Q: Which surface of the target does the binder cover?

A: The target is an ArsR family DNA-binding transcriptional regulator from Pseudomonadota. The binder, a nanobody, covers a patch of helices, loops and strands, with a nonpolar area between helices and charged side chains along the strands. All structures and outcomes here are computed, so experiments could tell a different story.

Q: These are the sequences, each numbered sequentially, without an antibody numbering scheme.

Target: MIMEPAALDRIFHALSDRSRRGMVDRLGRGPASVMELAKPLSMTLPTVMKHLSVLESSGLVLSEKAGRVRTYHLQQEALGHLDRWISERNRQS

Starting nanobody: QLQLVESGGGLVQAGGSMRLSCAASRNINVYVMGWHRQAPGKQRELVAKIVVFFTRYADSVKGRFTISRDNTKNTVYLQMNSLKVEDTAVYYCAAHDPEDDADYWGQGTQVTVSS

Modelled complex:
Amino acid sequence: MIMEPAALDRIFHALSDRSRRGMVDRLGRGPASVMELAKPLSMTLPTVMKHLSVLESSGLVLSEKAGRVRTYHLQQEALGHLDRWISERNRQS
Amino acid sequence: QLQLVESGGGLVQAGGSMRLSCAASRNINVYVMGWHRQAPGKQRELVAKIVVFFTRYADSVKGRFTISRDNTKNTVYLQMNSLKVEDTAVYYCAAHDPEDDADYWGQGTQVTVSS
């Protein structure tokens, strides 16, 4: 149950960017493809894909491929780990 | 160019346990690693995924199967407990590279659960 320091580093790095936080917010409302994320954010597809790779490598999102479409989902487990880390510090203060 | 080789499959009695291994030809630290399975006449289905330490399981295996990884050995494991006849399938190791949007598959290993 103890989060590895490298995992926490990856999550904080992933969330340190305004665009990536916007993508996480959108994915909180449901799954989305690269195109569905790119259009509302006025970003190019390569830029969105680079951000998604950072998010996926951190564990904050996971993707599934069906045919030619890759759909991204928010991974609540990763957010849960972050929430527990924060809550533990608050409880001990 | 990433090569994945599964091992550890075989015949096991229902209720038994088995551990599958997947050896990768290079570092797997940044990949989304997983196990899929395909029973005769059925479509291949996700069994488990792992990235960093976060895992996701098919509902049919939750509580019975555990995916893990050892980055020092470039190896992913699937511990299968409380095996059922319906777990009989060819099990495939898979890797997804988020940066390149590339997928890699192993050759598969047969798991047969006898009643």
């Amino acid at each position: 149950m103890i989060m590895e320091p490298a995992a926490l580093d990856r999550i904080f790095h992933a969330l340190s960017d305004r665009s990536r936080r916007g993508m996480v917010d959108r994915l909180g409302r449901g799954p989305a493809s690269v195109m569905e994320l790119a259009k509302p954010l006025s970003m190019t597809l390569p830029t969105v894909m680079k951000h998604l790779s950072v998010l996926e490598s951190s564990g904050l999102v996971l993707s599934e491929k069906a045919g030619r479409v890759r759909t991204y989902h928010l991974q609540q487990e990763a957010l849960g780990h972050l929430d527990r880390w924060i809550s533990e510090r608050n409880r001990q203060s | 160019q990433l090569q994945l080789v599964e091992s550890g499959g075989g015949l096991v009695q229902a209720g038994g346990s088995m551990r599958l291994s997947c050896a990768a030809s290079r570092n797997i630290n940044v990949y989304v690693m997983g196990w899929h399975r395909q029973a005769p006449g059925k479509q291949r289905e996700l069994v488990a995924k792992i990235v960093v330490f976060f895992t996701r399981y098919a509902d049919s295996v939750k509580g019975r199967f555990t995916i893990s990884r050892d980055n020092t050995k470039n190896t992913v494991y699937l511990q299968m407990n409380s095996l059922k006849v319906e777990d009989t399938a060819v099990y495939y190791c898979a890797a997804h590279d988020p940066e390149d949007d590339a997928d890699y598959w192993g050759q598969g290993t047969q798991v047969t659960v006898s009643s």

With the starting nanobody as the reference, the best design so far, what does Phe54Ser + Pro98Phe do?

A: Phe54 in CDR2 lies among the target's Ile11, Gly59, Glu77, Ala78 and His81, while Pro98 in CDR3 rests against target Ser53 and Glu56. The pair is predicted to be damaging. No reliable binding pose emerges, though serine plausibly leaves the ring's nonpolar site unfilled.

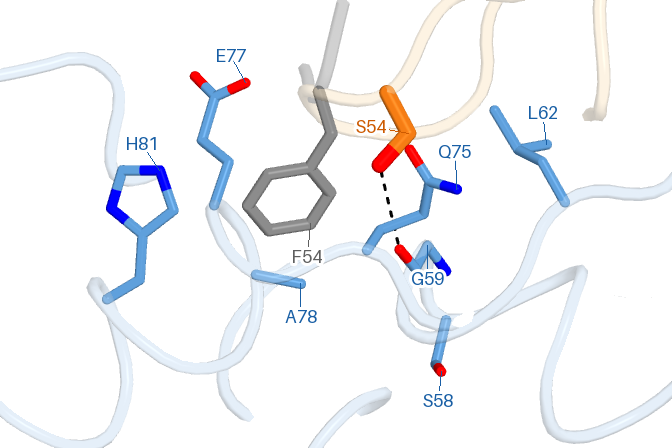
Phe54Ser near target Gly59, Ala78 and His81, with the old side chain gray, the new one orange and target residues blue. Dashes in these pictures mark polar contacts in a single prediction; the text goes by what most predictions agree on, which may be fewer bonds.

Q: What about Phe54Asn + His96Ile?

A: This replaces the same ring along with His96 in CDR3, which hydrogen-bonds to target Arg70. The prediction is damaging, with the binder's placement uncertain. Lost aromatic packing, the lost hydrogen bond or both could be responsible.

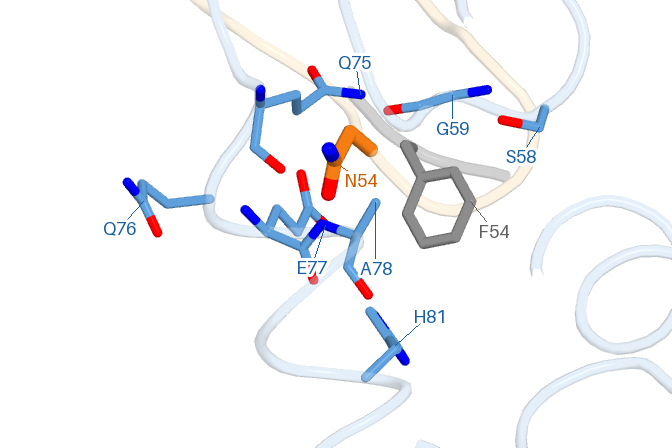
Phe54Asn, overlaid on the reference pose, near target Gly59, Ala78 and His81.

Q: And Val51Leu + Phe53His?

A: In CDR2, Val51 meets target Ser57 and Gly59, and Phe53 meets target Ala7. Changing them this way is predicted to be damaging. There is no dependable pose to explain why, although leucine may be too long for valine's space.

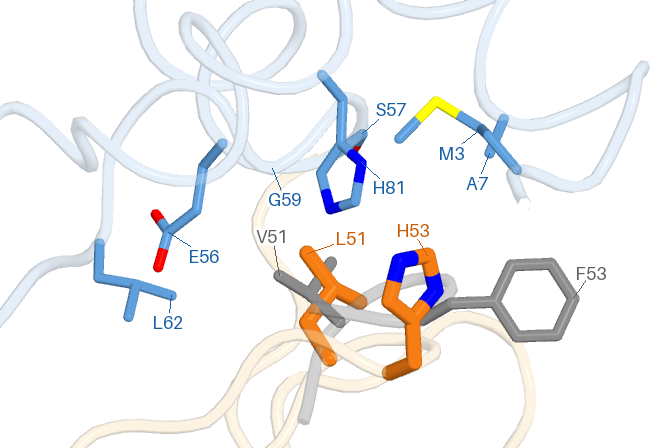
Val51Leu + Phe53His beside target Ala7, Ser57 and Gly59.

Q: How does Val32Ala + Phe53Gln fare?

A: Val32 in CDR1 leans on target Glu56, and Phe53 on target Ala7. This variant is predicted to be strongly advantageous and becomes the reference. Ala32 only grazes Glu56, while Gln53 contacts target Met3 and hydrogen-bonds to the Glu4 backbone. Binder His36 also gains a hydrogen bond to target Glu64, and binder Lys49 and Val51 reach target Leu62. Glutamine may secure the target's N-terminal segment, and alanine may ease crowding, but their shares cannot be separated.

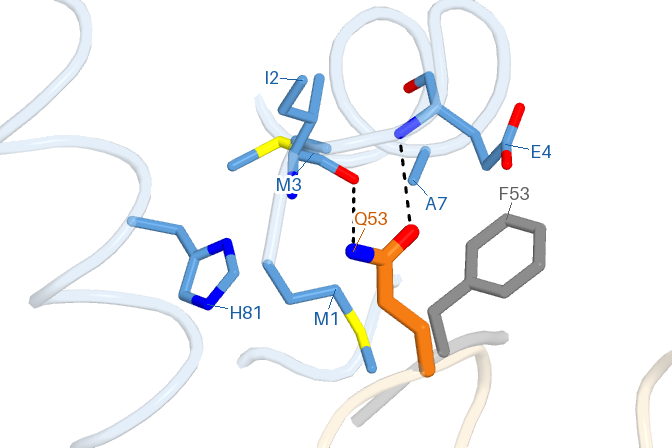
Phe53Gln with target Met3, Glu4 and Ala7.

Q: What happens with Val51Tyr + Asp103Tyr?

A: Val51 now sits against target Gly59 and Leu62, and Asp103 in CDR3 forms a salt bridge with target Arg70. The predicted effect is severely damaging. No convincing complex results; one tyrosine probably crowds a tight site, and the other removes a favorable charge.

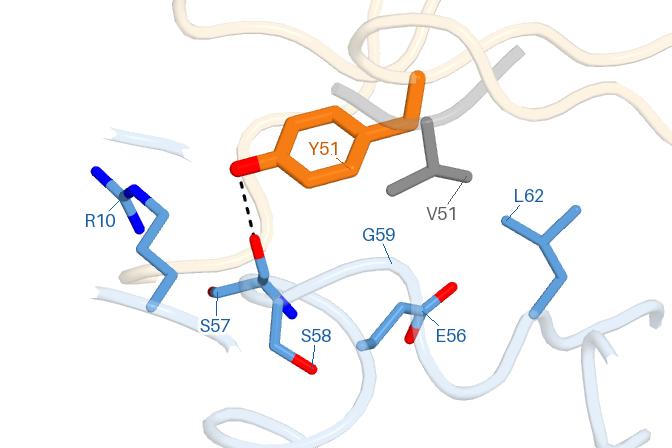
Val51Tyr near target Ser57, Gly59 and Leu62.

Q: And Val51His + Phe54Ile?

A: Both original residues touch target Gly59, and Phe54's site now includes target Met3 and Gln75. These mutations are predicted to be highly damaging. The pose is unresolved, but histidine may be too bulky, and branched isoleucine may substitute poorly for a flat ring.

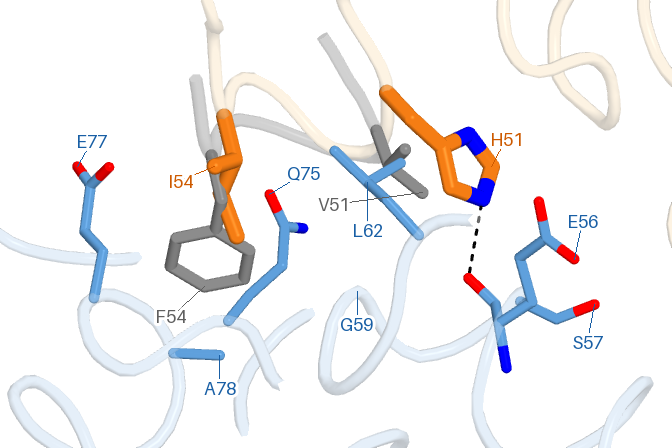
Val51His + Phe54Ile among target Gly59, Leu62 and Ala78.

Q: What does Val52Asn + His96Arg do?

A: Val52 in CDR2 touches target Ala7, and His96 hydrogen-bonds to target Glu56 and Arg70. The combination is predicted to be advantageous and is carried forward as the reference. Asn52 hydrogen-bonds to the backbone of target Ala7 and Ser58 and lies against Arg10. Arg96 forms a salt bridge with target Glu56 and a hydrogen bond with Tyr72, though it sits near the target's like-charged Arg70. The added polar contacts seem to outweigh that repulsion and the loss of binder His36's bond.

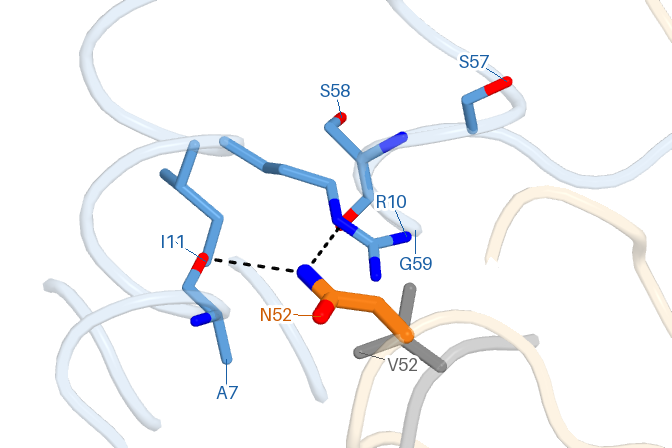
Val52Asn beside target Ala7, Arg10 and Ser58.

Q: How about Val51Asp + Glu99Gln?

A: Val51 nestles against target Ser57 and Gly59, whereas Glu99 in CDR3 hardly reaches target Ser53. The outcome is predicted to be very damaging. Without a trustworthy pose the cause is uncertain, but burying aspartate's charge in valine's place would probably be costly.

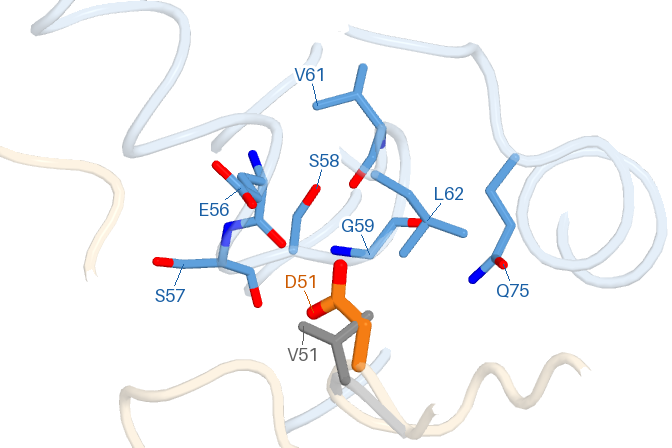
Val51Asp, overlaid on the reference pose, near target Glu56, Ser57 and Gly59.

Q: And Val30Tyr + Arg56Met?

A: Val30 in CDR1 just brushes target Arg10 and Ser57, and Arg56 in CDR2 lies on target Leu62. Predicted to be advantageous, this variant becomes the reference. Tyr30 makes fuller contact with Arg10 and Ser57, and Met56 keeps the Leu62 contact. Binder Thr55 adds hydrogen bonds to target Gln75 and Glu77, and binder Pro98 reaches target Ser57. The ring may fill a gap, while uncharged methionine may better suit a leucine neighbor.

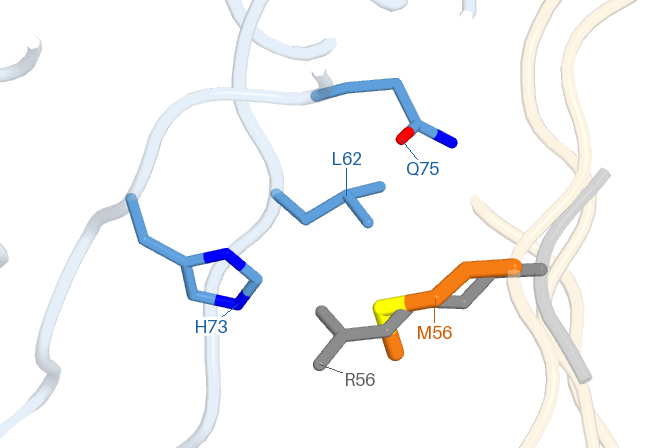
Arg56Met near target Leu62, His73 and Gln75.

Q: What follows from Tyr30Thr + Asn52Gln?

A: Tyr30 covers target Arg10 and Ser57, and Asn52 now hydrogen-bonds to Arg10 as well as the Ala7 and Ser58 backbone. The pair is predicted to be damaging. Thr30 scarcely meets Ser57, and Gln52 keeps the Arg10 bond but trades those backbone partners for Ser57. Its extra methylene may carry the amide out of register.

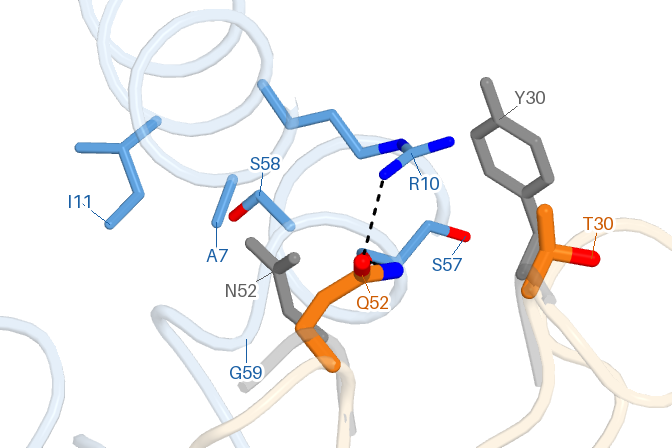
Tyr30Thr + Asn52Gln with target Ala7, Arg10, Ser57 and Ser58.

Q: What about Tyr30Val + Arg96His?

A: These restore starting residues where Tyr30 contacts target Arg10 and Ser57 and Arg96 pairs with target Glu56. The change is predicted to be tolerated, with an essentially neutral effect, and the reference keeps Tyr30 and Arg96. Val30 makes only light contact, while His96 hydrogen-bonds to target Glu56 and Arg70. Histidine thus seems a workable alternative, and the earlier gains may owe more to binder Asn52 and Met56, unless the reversions offset each other.

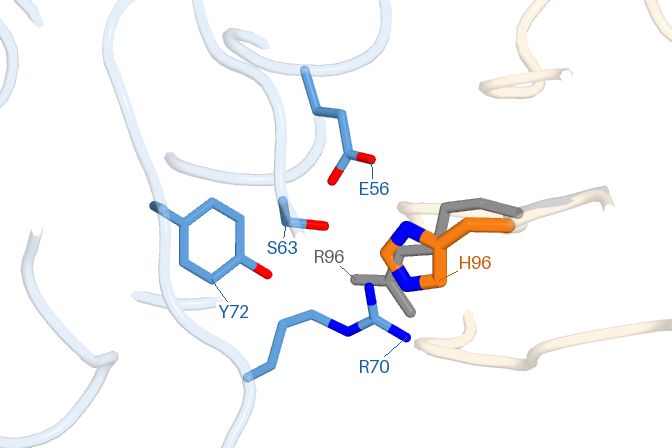
Arg96His among target Glu56, Arg70 and Tyr72.

Q: And Arg96Asn + Pro98Gly?

A: Arg96 engages target Glu56, Arg70 and Tyr72, and Pro98 rests on the target helix at Ser53, Glu56 and Ser57. This is predicted to be strongly damaging. Asn96 hydrogen-bonds to target Glu56 and Ser63 without a salt bridge, and Gly98 merely skims the helix. Glycine probably sacrifices both packing and loop rigidity.

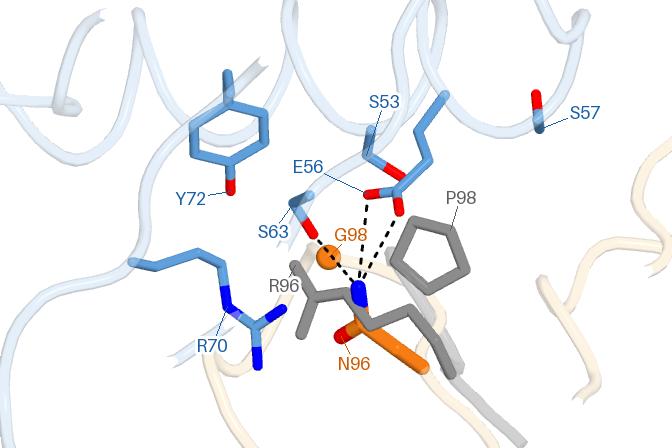
Arg96Asn + Pro98Gly near target Ser53, Glu56, Ser63 and Arg70.

Q: What if the pair is Arg96Asn + Pro98Arg?

A: The same contacts around target Glu56 are involved, and the prediction is again strongly damaging. Here no credible pose is found. Arginine may fit poorly in proline's compact site, but both variants share Asn96, which could contribute to each loss.

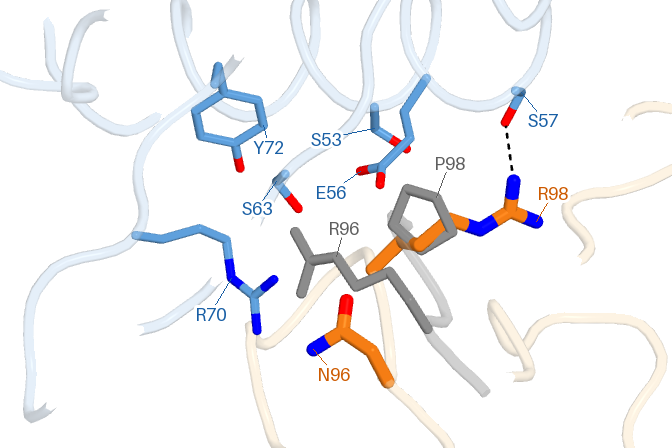
Arg96Asn + Pro98Arg near target Ser53, Glu56, Ser57 and Arg70.

Q: How does Val51Lys + Pro98His compare?

A: Val51 touches target Ser57 and Gly59, and Pro98 the adjoining helix. The mutations are predicted to be damaging. Lys51 retains only Ser57, while His98 stays on the helix and hydrogen-bonds to target Ser53. Elsewhere, binder Asn29 and Tyr30 lose contacts with target Arg10, and Asn52 loses its bond to target Ala7. The larger side chains may displace the neighboring loops.

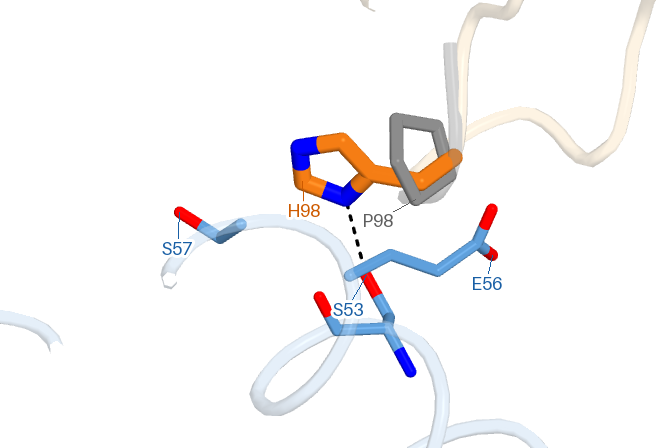
Pro98His against target Ser53, Glu56 and Ser57.

Q: What does Gln53Phe + Asp103Glu do?

A: Gln53 contacts target Met3, Glu4 and Ala7, bonding to the Glu4 backbone, and Asp103 pairs with target Arg70. A severely damaging effect is predicted. Glu103 preserves the salt bridge, but Phe53 loses the backbone bond and the Met3 contact, and binder Thr55 loses its bonds to target Gln75 and Glu77. This suggests the glutamine matters, although the longer acid could also shift the binder.

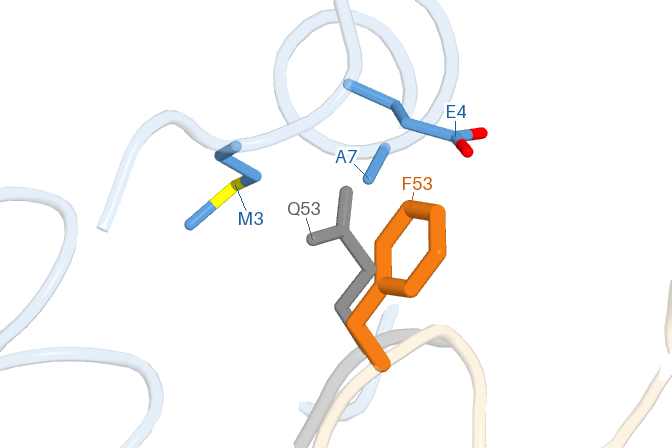
Gln53Phe beside target Met3, Glu4 and Ala7.

Q: And Asn52Ile + Pro98Gln?

A: Asn52 bonds to target Ala7, Arg10 and Ser58, and Pro98 lies against target Ser53, Glu56 and Ser57. Together the replacements are predicted to be highly damaging. No reliable pose shows why, but isoleucine cannot make the amide's hydrogen bonds, and glutamine lacks proline's stiffness.

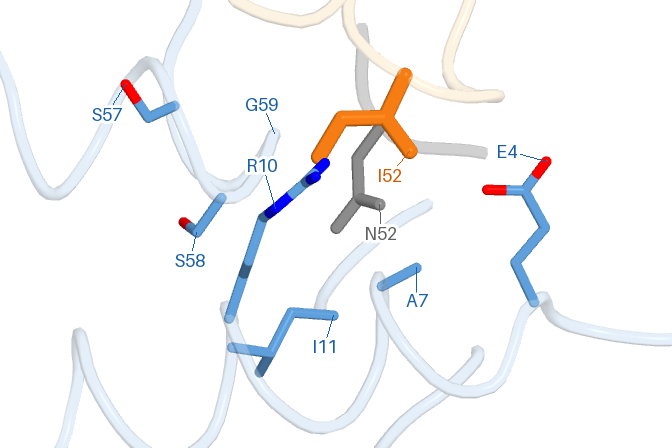
Asn52Ile near target Ala7, Arg10 and Ser58.

Q: What about Tyr30Ile + Gln53Tyr?

A: Tyr30 sits on target Arg10 and Ser57, and Gln53 holds the target's Glu4 backbone. The variant is predicted to be damaging. Ile30 only grazes Ser57, and Tyr53 touches target Glu4 and Ala7 without the hydrogen bond. As with phenylalanine, a ring seems a poor replacement for that amide.

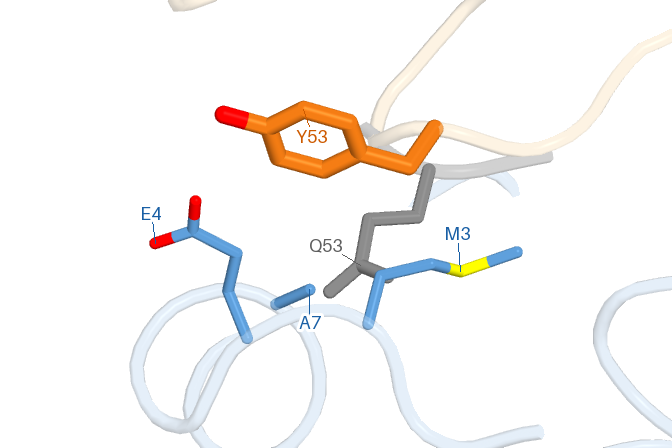
Gln53Tyr beside target Met3, Glu4 and Ala7.

Q: How does Asn52Trp + Phe54Met fare?

A: Asn52 links the backbone of target Ala7 and Ser58, and Phe54 sits among target Met3, Ile11, Gly59, Ala78 and His81. The prediction is very damaging. Trp52 spreads over target Ala6, Ala7 and Arg10 and bonds to the Ser57 backbone instead, while Met54 misses Ile11 and His81. Added bulk at one position apparently cannot make up for the close fit lost at both.

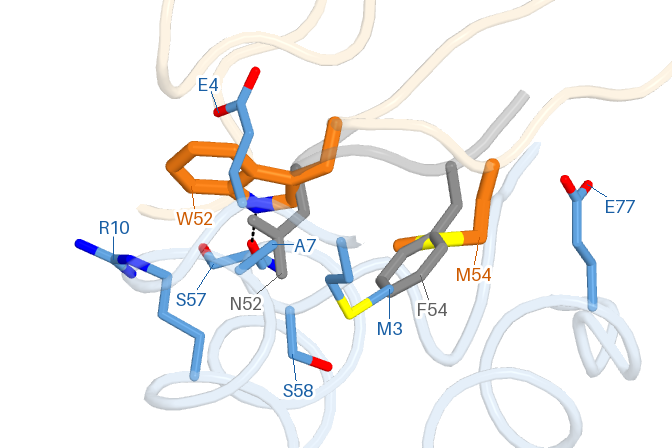
Asn52Trp + Phe54Met among target Met3, Ala7, Arg10, Ser57 and Ala78.

Q: Which design ranks best overall?

A: It is the reference carrying Val30Tyr + Val32Ala + Val52Asn + Phe53Gln + Arg56Met + His96Arg. That set is predicted to be strongly advantageous over the start, with moderate confidence in the modelled interface.

Its sequence is: QLQLVESGGGLVQAGGSMRLSCAASRNINYYAMGWHRQAPGKQRELVAKIVNQFTMYADSVKGRFTISRDNTKNTVYLQMNSLKVEDTAVYYCAARDPEDDADYWGQGTQVTVSS

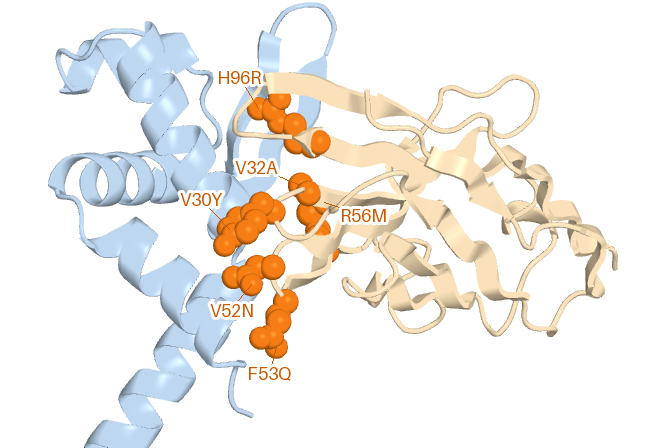
The whole final complex, with the target pale blue, the binder pale orange and side chains that differ from the start as orange spheres.

Q: What does this target want from a binder?

A: Since the mutations come in pairs, preferences at single positions are inferences. The predictions favor a closely fitted CDR2: compact Val51 against target Ser57 and Gly59, the amides of Asn52 and Gln53 reaching target backbone, and aromatic Phe54 beside target Ile11, Ala78 and His81. Thr55 bonds to target Gln75 and Glu77, nonpolar Met56 covers target Leu62, and Lys49 pairs with target Glu64.

In CDR3, they favor arginine or histidine at 96 facing target Glu56, proline at 98 against the helix, and Asp101 and Asp103 pairing with target Arg70. In CDR1, small Ala32 fits, and Tyr30 adds contact but appears dispensable.

They disfavor larger or charged residues at binder position 51, longer or nonpolar ones at 52, rings at 53, and replacing Phe54 or Pro98. Side chains of suitable length that can hydrogen-bond to the target's backbone appear to count for more than added bulk.